# Side-chain requirements at a strand edge of a Tupanvirus protein

An exposed β-strand offers a binder backbone hydrogen bonds, but water satisfies those groups too, and almost any extended chain can pair with them. Selectivity has to come from side chains that fit the neighbouring surface. The target here, a putative ORFan protein from Tupanvirus, presents such an edge among aromatic, aliphatic and polar residues. All structures and binding effects described come from computer prediction, not from laboratory measurement.

Target sequence: MYDTYYPCYVPQTCSNLSFSKGDTGPPGPQGPRGDPGASTLLVNSGIYGTAGTIYTQYLKSGITFTFKRNATGQYNFTMTGANTMALGYLSLMSSQPLFANFGTFTTTTASTTGTIFVWDTTSTPTDPGILFLQLVQAS

Starting 77-residue minibinder: GGKIVMTRVALMQFPESVSDEKIEKEVKEVQEEMIEIFKEFFGDVLDVDLEDIEVEEEKKDGNIEVTIRIMEEKEVD

The binder's first strand pairs with the target's backbone from Ala86 to Ser94, with its helix and third strand on either side. Mutations are always in the binder. Each variant is built on and compared with the baseline, the best design up to that point.

## 1. Ala10 to Leu, Arg69 to Phe

Ala10, in the first strand, rests against target Tyr89, while Arg69, in the third, grazes target Ala100 and Asn101. With both mutations in place, predicted binding is much weaker than for the baseline, and no reliable complex emerges. Leucine may crowd the tyrosine, or phenylalanine may suit the polar asparagine poorly. Neither is kept.

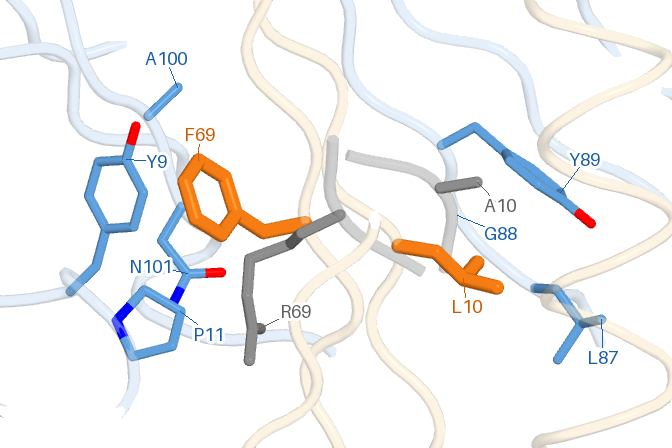
Ala10 to Leu and Arg69 to Phe near target Tyr89, Ala100 and Asn101, with old side chains gray, new ones orange and target residues blue. Here and below, any dashes link polar atoms that lie close in one sampled model; a bond that most other predictions lack is treated as absent in the text.

## 2. Leu11 to Met, Ile37 to Glu, Lys60 to Leu

Leu11 pairs with the backbone of target Gly88 and lies against target Phe102 and Phe105. Helix residue Ile37 brushes target Gln30, and second-strand Lys60 brushes target Gly103. If these mutations are introduced, binding is expected to weaken. The binder's placement becomes uncertain, so no contact can be blamed, and the baseline stands.

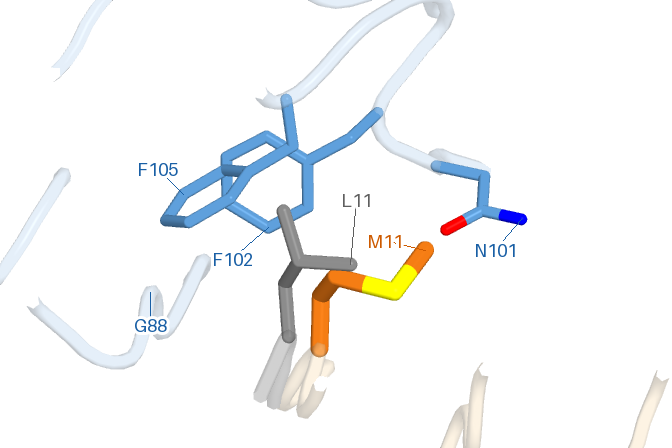
Leu11 to Met beside target Gly88, Phe102 and Phe105.

## 3. Ile4 to Leu, Glu36 to Arg, Ile37 to Val

Ile4, early in the first strand, touches target Tyr6. On the helix, Glu36 has no lasting contact and Ile37 only skims target Gln30. The triple mutant shows enhanced predicted binding and becomes the baseline. The binder shifts, bringing Leu4 onto target Met93 and its own Met34 onto target Tyr89, while Arg36 and Val37 hold no persistent contact. The new nonpolar packing may explain the gain, though no single mutation can be credited.

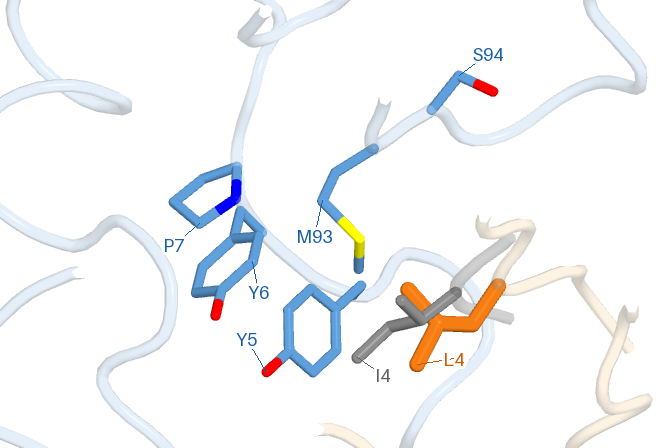
Ile4 to Leu among target Tyr6, Met93 and Ser94.

## 4. Arg69 to Tyr, Asp77 to Gly

Arg69 sits at the margin of target Ala100 and Asn101, and terminal Asp77 has no regular partner. With both replaced, predicted binding falls far below the baseline, and the pair is discarded. No dependable pose is found. As in variant 1, an aromatic ring occupies position 69, suggesting a poor fit there, although neither variant tests it alone.

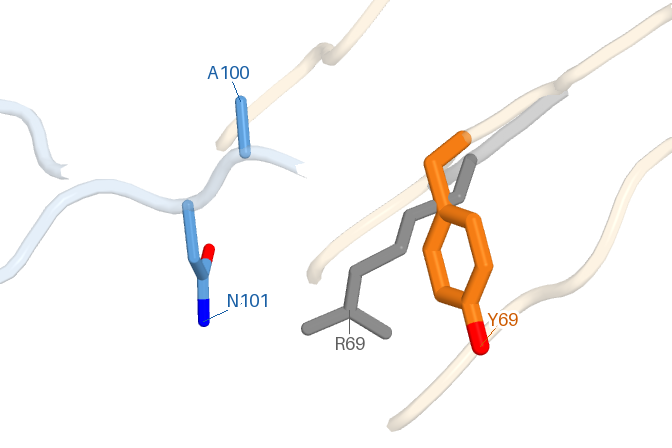
Arg69 to Tyr near target Ala100 and Asn101, with the variant laid onto the earlier design's pose.

## 5. Arg8 to Lys, Val9 to Ala, Glu40 to Arg

Arg8 hydrogen-bonds to target Ser91 and Gln134. Val9 pairs with target Leu90 and packs against it and Ala100, while helix residue Glu40 has no stable contact. If all three change, binding is predicted to weaken sharply, leaving no credible pose. Lysine lacks arginine's spread of hydrogen-bond donors, and alanine covers less surface and favors strands less than valine, so either could contribute. The baseline is retained.

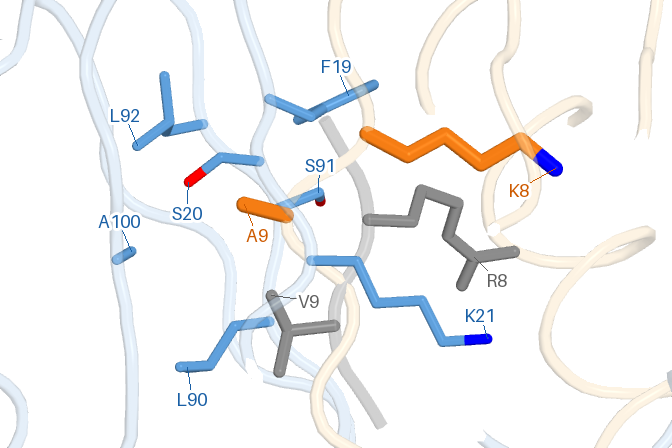
Val9 to Ala and Arg8 to Lys near target Leu90, Ser91 and Ala100.

## 6. Leu11 to Lys

Leu11 lies on the rings of target Phe102 and Phe105. The lysine mutant shows diminished predicted binding and is dropped. In a shifted pose, Lys11 still reaches both rings and pairs with target Gly88. The likely cost is a charged amine beside a nonpolar patch, where it is less well solvated.

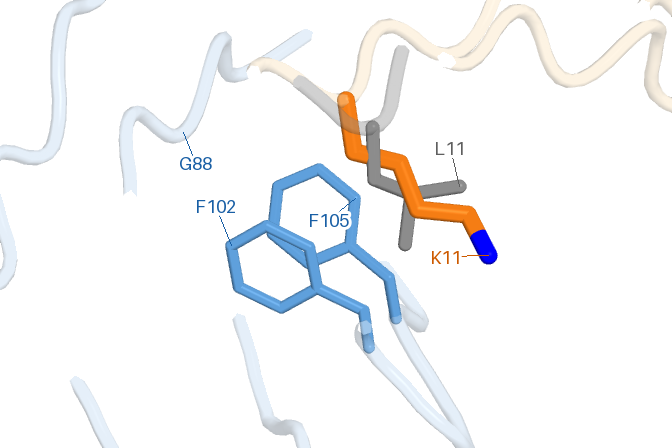
Leu11 to Lys against target Gly88, Phe102 and Phe105.

## 7. Val5 to Asn, Val76 to Tyr

Val5 pairs with target Ser94 and touches target Gln96 and Pro97, whereas third-strand Val76 has no consistent contact. With these mutations in place, modelled binding is about the same, and the baseline is unchanged. Asn5 preserves the valine's contacts, suggesting that this partly polar spot accepts either residue, and Tyr76 finds no partner. A shift in pose removes the hydrogen bond from Arg8 to target Ser91 and the packing of Met71 on target Pro97, without evident penalty.

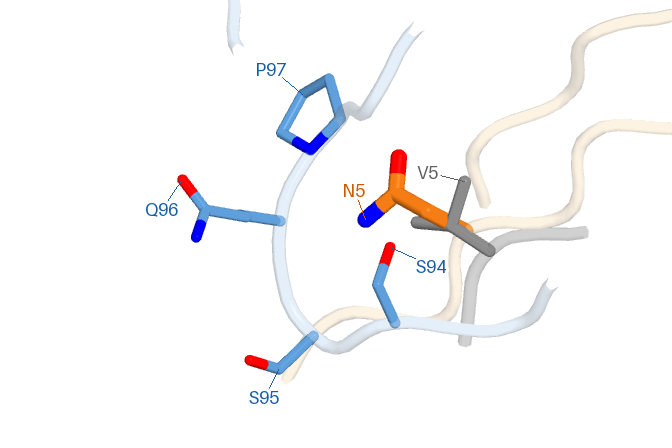
Val5 to Asn beside target Ser94, Gln96 and Pro97.

## 8. Leu4 to Tyr, Thr7 to Asn, Met12 to Phe

In the first strand, Leu4 touches target Met93 and Met12 touches target Leu87. Thr7 pairs with and packs against target Leu92, and also hydrogen-bonds to the backbone of target Leu98. If the three mutations are introduced, predicted binding weakens greatly and the complex is no longer well defined. Losing a strand-favoring threonine could be responsible, as could either bulky ring. None is carried forward.

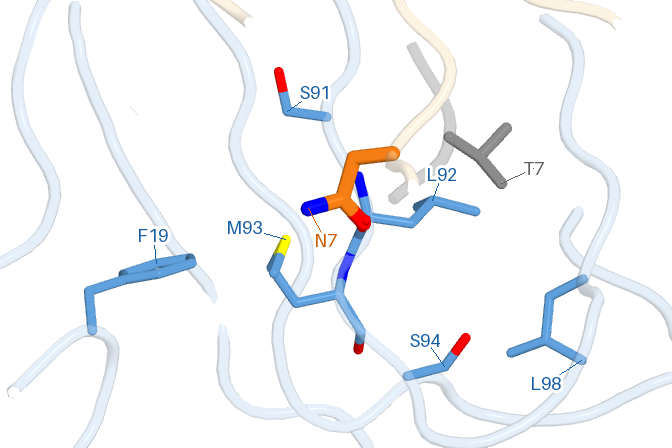
Thr7 to Asn near target Leu92 and Leu98, with the variant laid onto the earlier design's pose.

## 9. Leu11 to Phe

Leu11 again supplies the contact with target Phe102 and Phe105. The phenylalanine mutant preserves predicted binding but does not replace the baseline. Phe11 meets both rings and pairs with target Gly88, while the binder moves and its Gln13 stops packing on target Phe105. The patch appears to accommodate an aromatic side chain about as well as an aliphatic one.

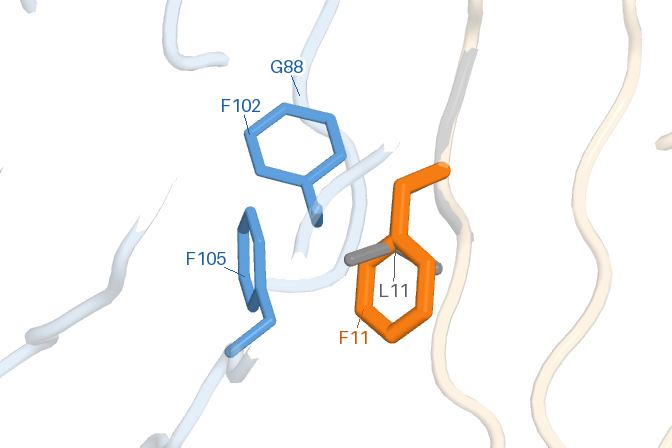
Leu11 to Phe with target Gly88, Phe102 and Phe105, the old binder laid onto the new pose.

## 10. Leu4 to Glu, Leu11 to Ile, Asp77 to Gly

Leu4 contacts target Met93, Leu11 contacts the target's two phenylalanines, and Asp77 has no fixed partner. With these mutations in place, predicted binding is weaker, and they are set aside. The pose shifts so that Glu4 leaves Met93 and joins binder Phe41 on target Pro26. Ile11 keeps its contacts and also packs on target Gly88. Charge at position 4 or altered branching at 11 may be the cost. Gly77 remains unengaged yet permits a defined pose, pointing toward Tyr69 as the problem in variant 4.

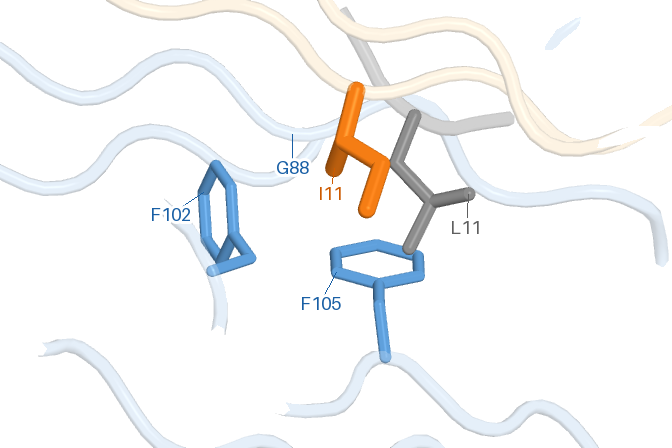
Leu11 to Ile beside target Gly88, Phe102 and Phe105.

## 11. Met34 to His

Met34 extends from the helix to target Tyr89. If histidine is introduced, binding is predicted to improve greatly, and this variant becomes the baseline. His34 also packs on the tyrosine, and the binder resettles with Arg36 hydrogen-bonded to the backbone of target Gln30 and Gly31. The gain belongs to this one mutation, perhaps because a flat, polar ring complements tyrosine better than a flexible thioether and seats the helix more favorably.

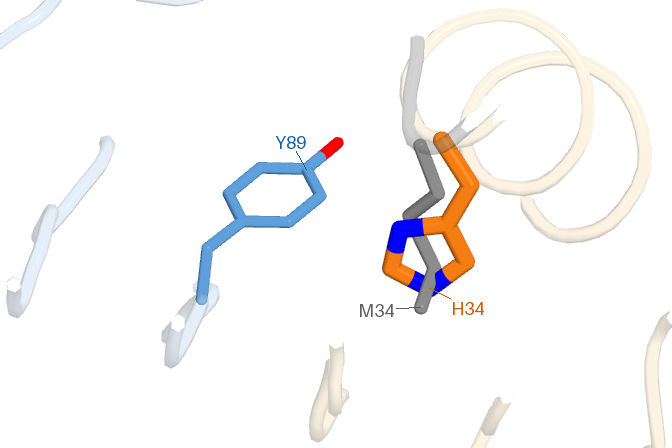
Met34 to His against target Tyr89.

## 12. Gln31 to Ser, Val76 to Leu

Neither Gln31 on the helix nor Val76 on the third strand holds a contact with the target. The double mutant leaves predicted binding about level and is not adopted. The new residues are equally unengaged. Arg36 loses its hydrogen bond to target Gly31, which suggests that this bond matters little.

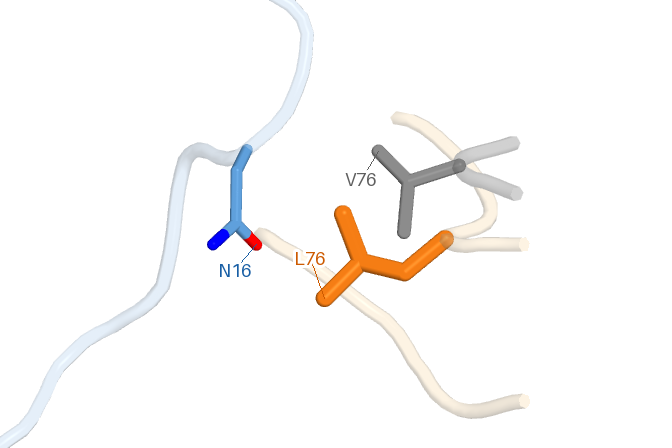
Val76 to Leu, shown with target Asn16.

## 13. Gln13 to Gly, Lys60 to Ala

Gln13 packs on target Phe105 and hydrogen-bonds to its backbone, while Lys60 just reaches target Gly103. With both side chains cut back, predicted binding is far weaker, and the baseline stands. Neither replacement engages the target, and the displaced binder loses the Arg36 bonds to target Gln30 and Gly31. Glycine is the likelier cause, since it removes an anchor and loosens the strand, but Ala60 is not excluded.

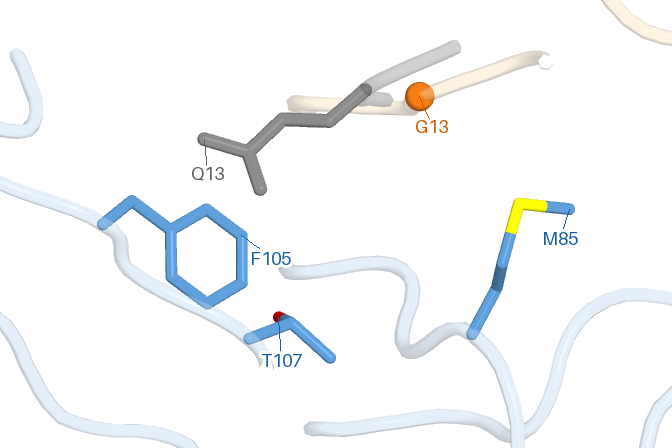
Gln13 to Gly near target Met85, Phe105 and Thr107.

## 14. Leu11 to Phe, Glu72 to Lys

Leu11 covers target Phe102 and Phe105, and third-strand Glu72 makes no sustained contact. If both are mutated, modelled binding improves, giving a new baseline. Phe11 keeps the leucine's contacts in an adjusted pose, and Lys72 gains none. Because Phe11 alone is neutral in variant 9, the benefit may reflect the charge reversal or the His34 background. The contacts do not distinguish these.

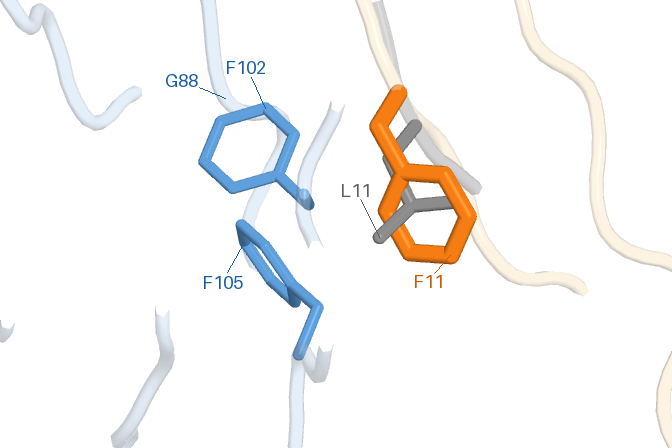
Leu11 to Phe against target Gly88, Phe102 and Phe105.

## 15. Arg36 to Asp, Arg69 to Asn

In this baseline, Arg36 has no persistent contact and Arg69 lightly touches target Ala100 and Asn101. The double mutant shows diminished predicted binding and is not kept. Neither new residue engages the target, and packing is lost between Arg8 and target Ser91 and between Val30 and target Leu87. Reduced positive charge or reach may matter, and aspartate may also destabilize the helix.

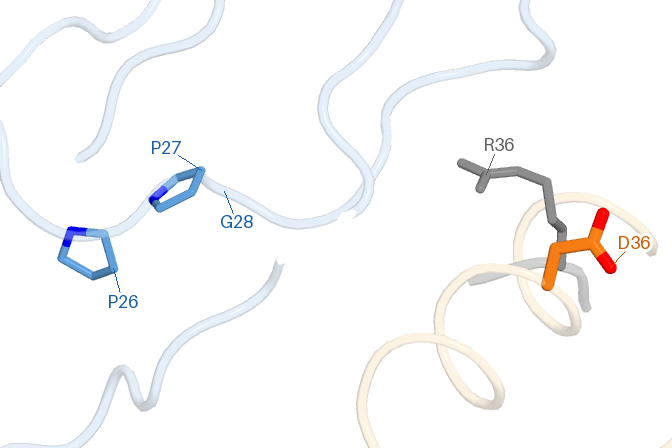
Arg36 to Asp near target Pro26, Pro27 and Gly28.

## 16. Glu33 to Leu

Glu33 lies against target Tyr89 from the helix. With leucine in its place, predicted binding is weaker, so glutamate stays. Leu33 still touches the tyrosine, but binder Arg8 and His34 no longer do, and Val30 leaves target Leu87. A branched, nonpolar residue seems to disturb the arrangement around this ring, whose hydroxyl may favor a polar neighbour.

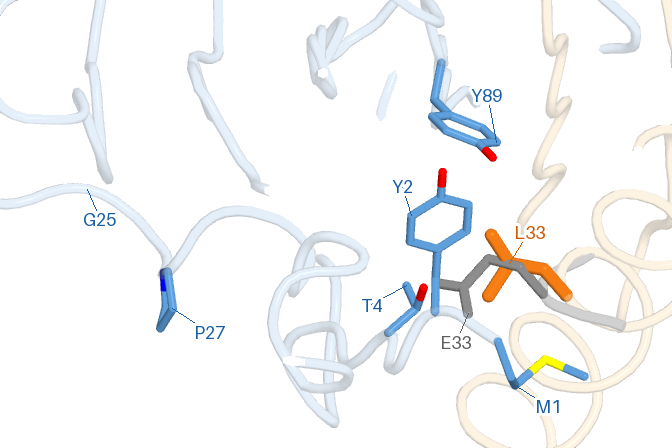
Glu33 to Leu near target Tyr89, Gly25 and Pro27.

## 17. Val45 to Asp

Val45 occupies a loop and has no regular target contact. If aspartate is introduced, binding is expected to stay about the same, and the baseline is retained. Asp45 is also clear of the target, which probably explains why the added charge is tolerated.

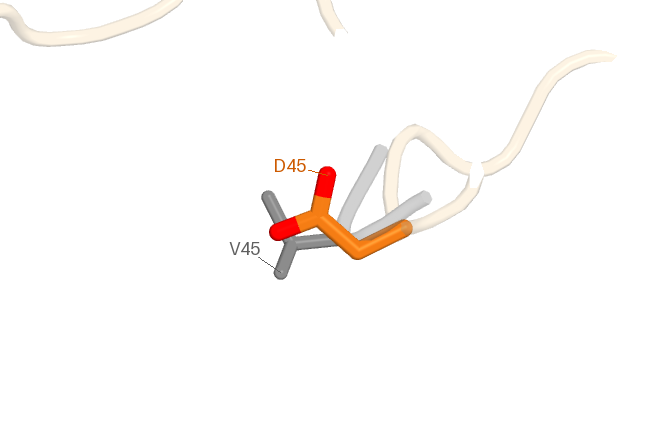
Val45 to Asp, with no target residue close enough to be drawn.

## 18. Phe38 to Met, Asn63 to Leu, Val76 to Leu

Phe38 on the helix and Asn63 and Val76 on the third strand all lack lasting target contacts. The triple mutant shows enhanced predicted binding and becomes the baseline. The replacements make no steady contacts either, so the interface does not explain the gain, and an effect on the binder's own fold is only a possibility. Leu76 brings no evident benefit in variant 12, which tentatively points to Met38 or Leu63.

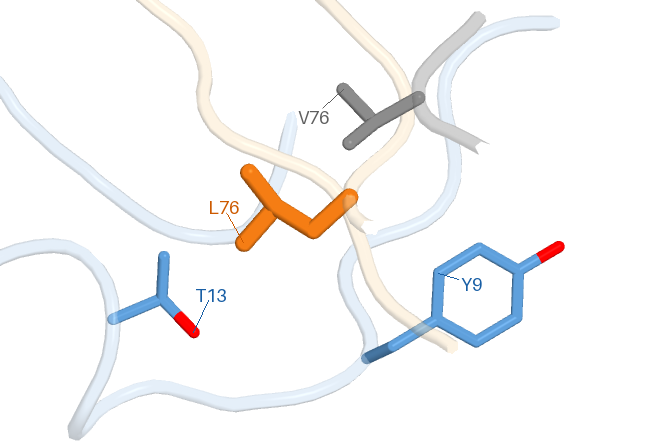
Val76 to Leu, shown with target Tyr9 and Thr13.

## What the predictions favor

Variant 18 is the best design overall, combining the mutations of variants 3, 11, 14 and 18. Its interface is modelled with confidence, and its predicted binding is far stronger than at the start.

Final sequence: GGKLVMTRVAFMQFPESVSDEKIEKEVKEVQEEHIRVMKEFFGDVLDVDLEDIEVEEEKKDGLIEVTIRIMKEKELD

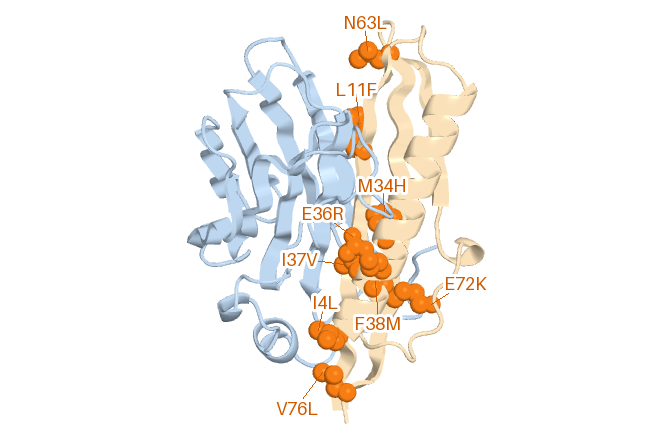
The final complex, with the target pale blue, the binder pale orange and side chains that differ from the start as orange spheres.

The predictions favor a strand that pairs binder positions 5, 7, 9 and 11 with target Ser94, Leu92, Leu90 and Gly88. Position 11 suits leucine or phenylalanine against target Phe102 and Phe105, while position 5 appears to accept valine or asparagine. Thr7, Arg8 and Gln13 hydrogen-bond to target Leu98, Ser91 and Phe105, respectively. These, together with Val9 and Met12, are best retained, although each is tested only alongside other mutations.

Target Tyr89 is surrounded by binder Ala10, Val30, Glu33 and His34. Histidine at 34 gives the clearest single predicted gain, and glutamate outperforms leucine at 33. At the flanks, nonpolar Met6 and Phe41 cover target Met93, Val37 meets target Pro27, and Met71 lies along target Pro97 to Phe99. The long, polar Arg69 hydrogen-bonds to target Asn101.

The clearest changes to avoid are lysine at 11 and leucine at 33. Combined mutations also caution against aromatic rings at 69, glycine at 13, and changing several side chains of the pairing strand at once.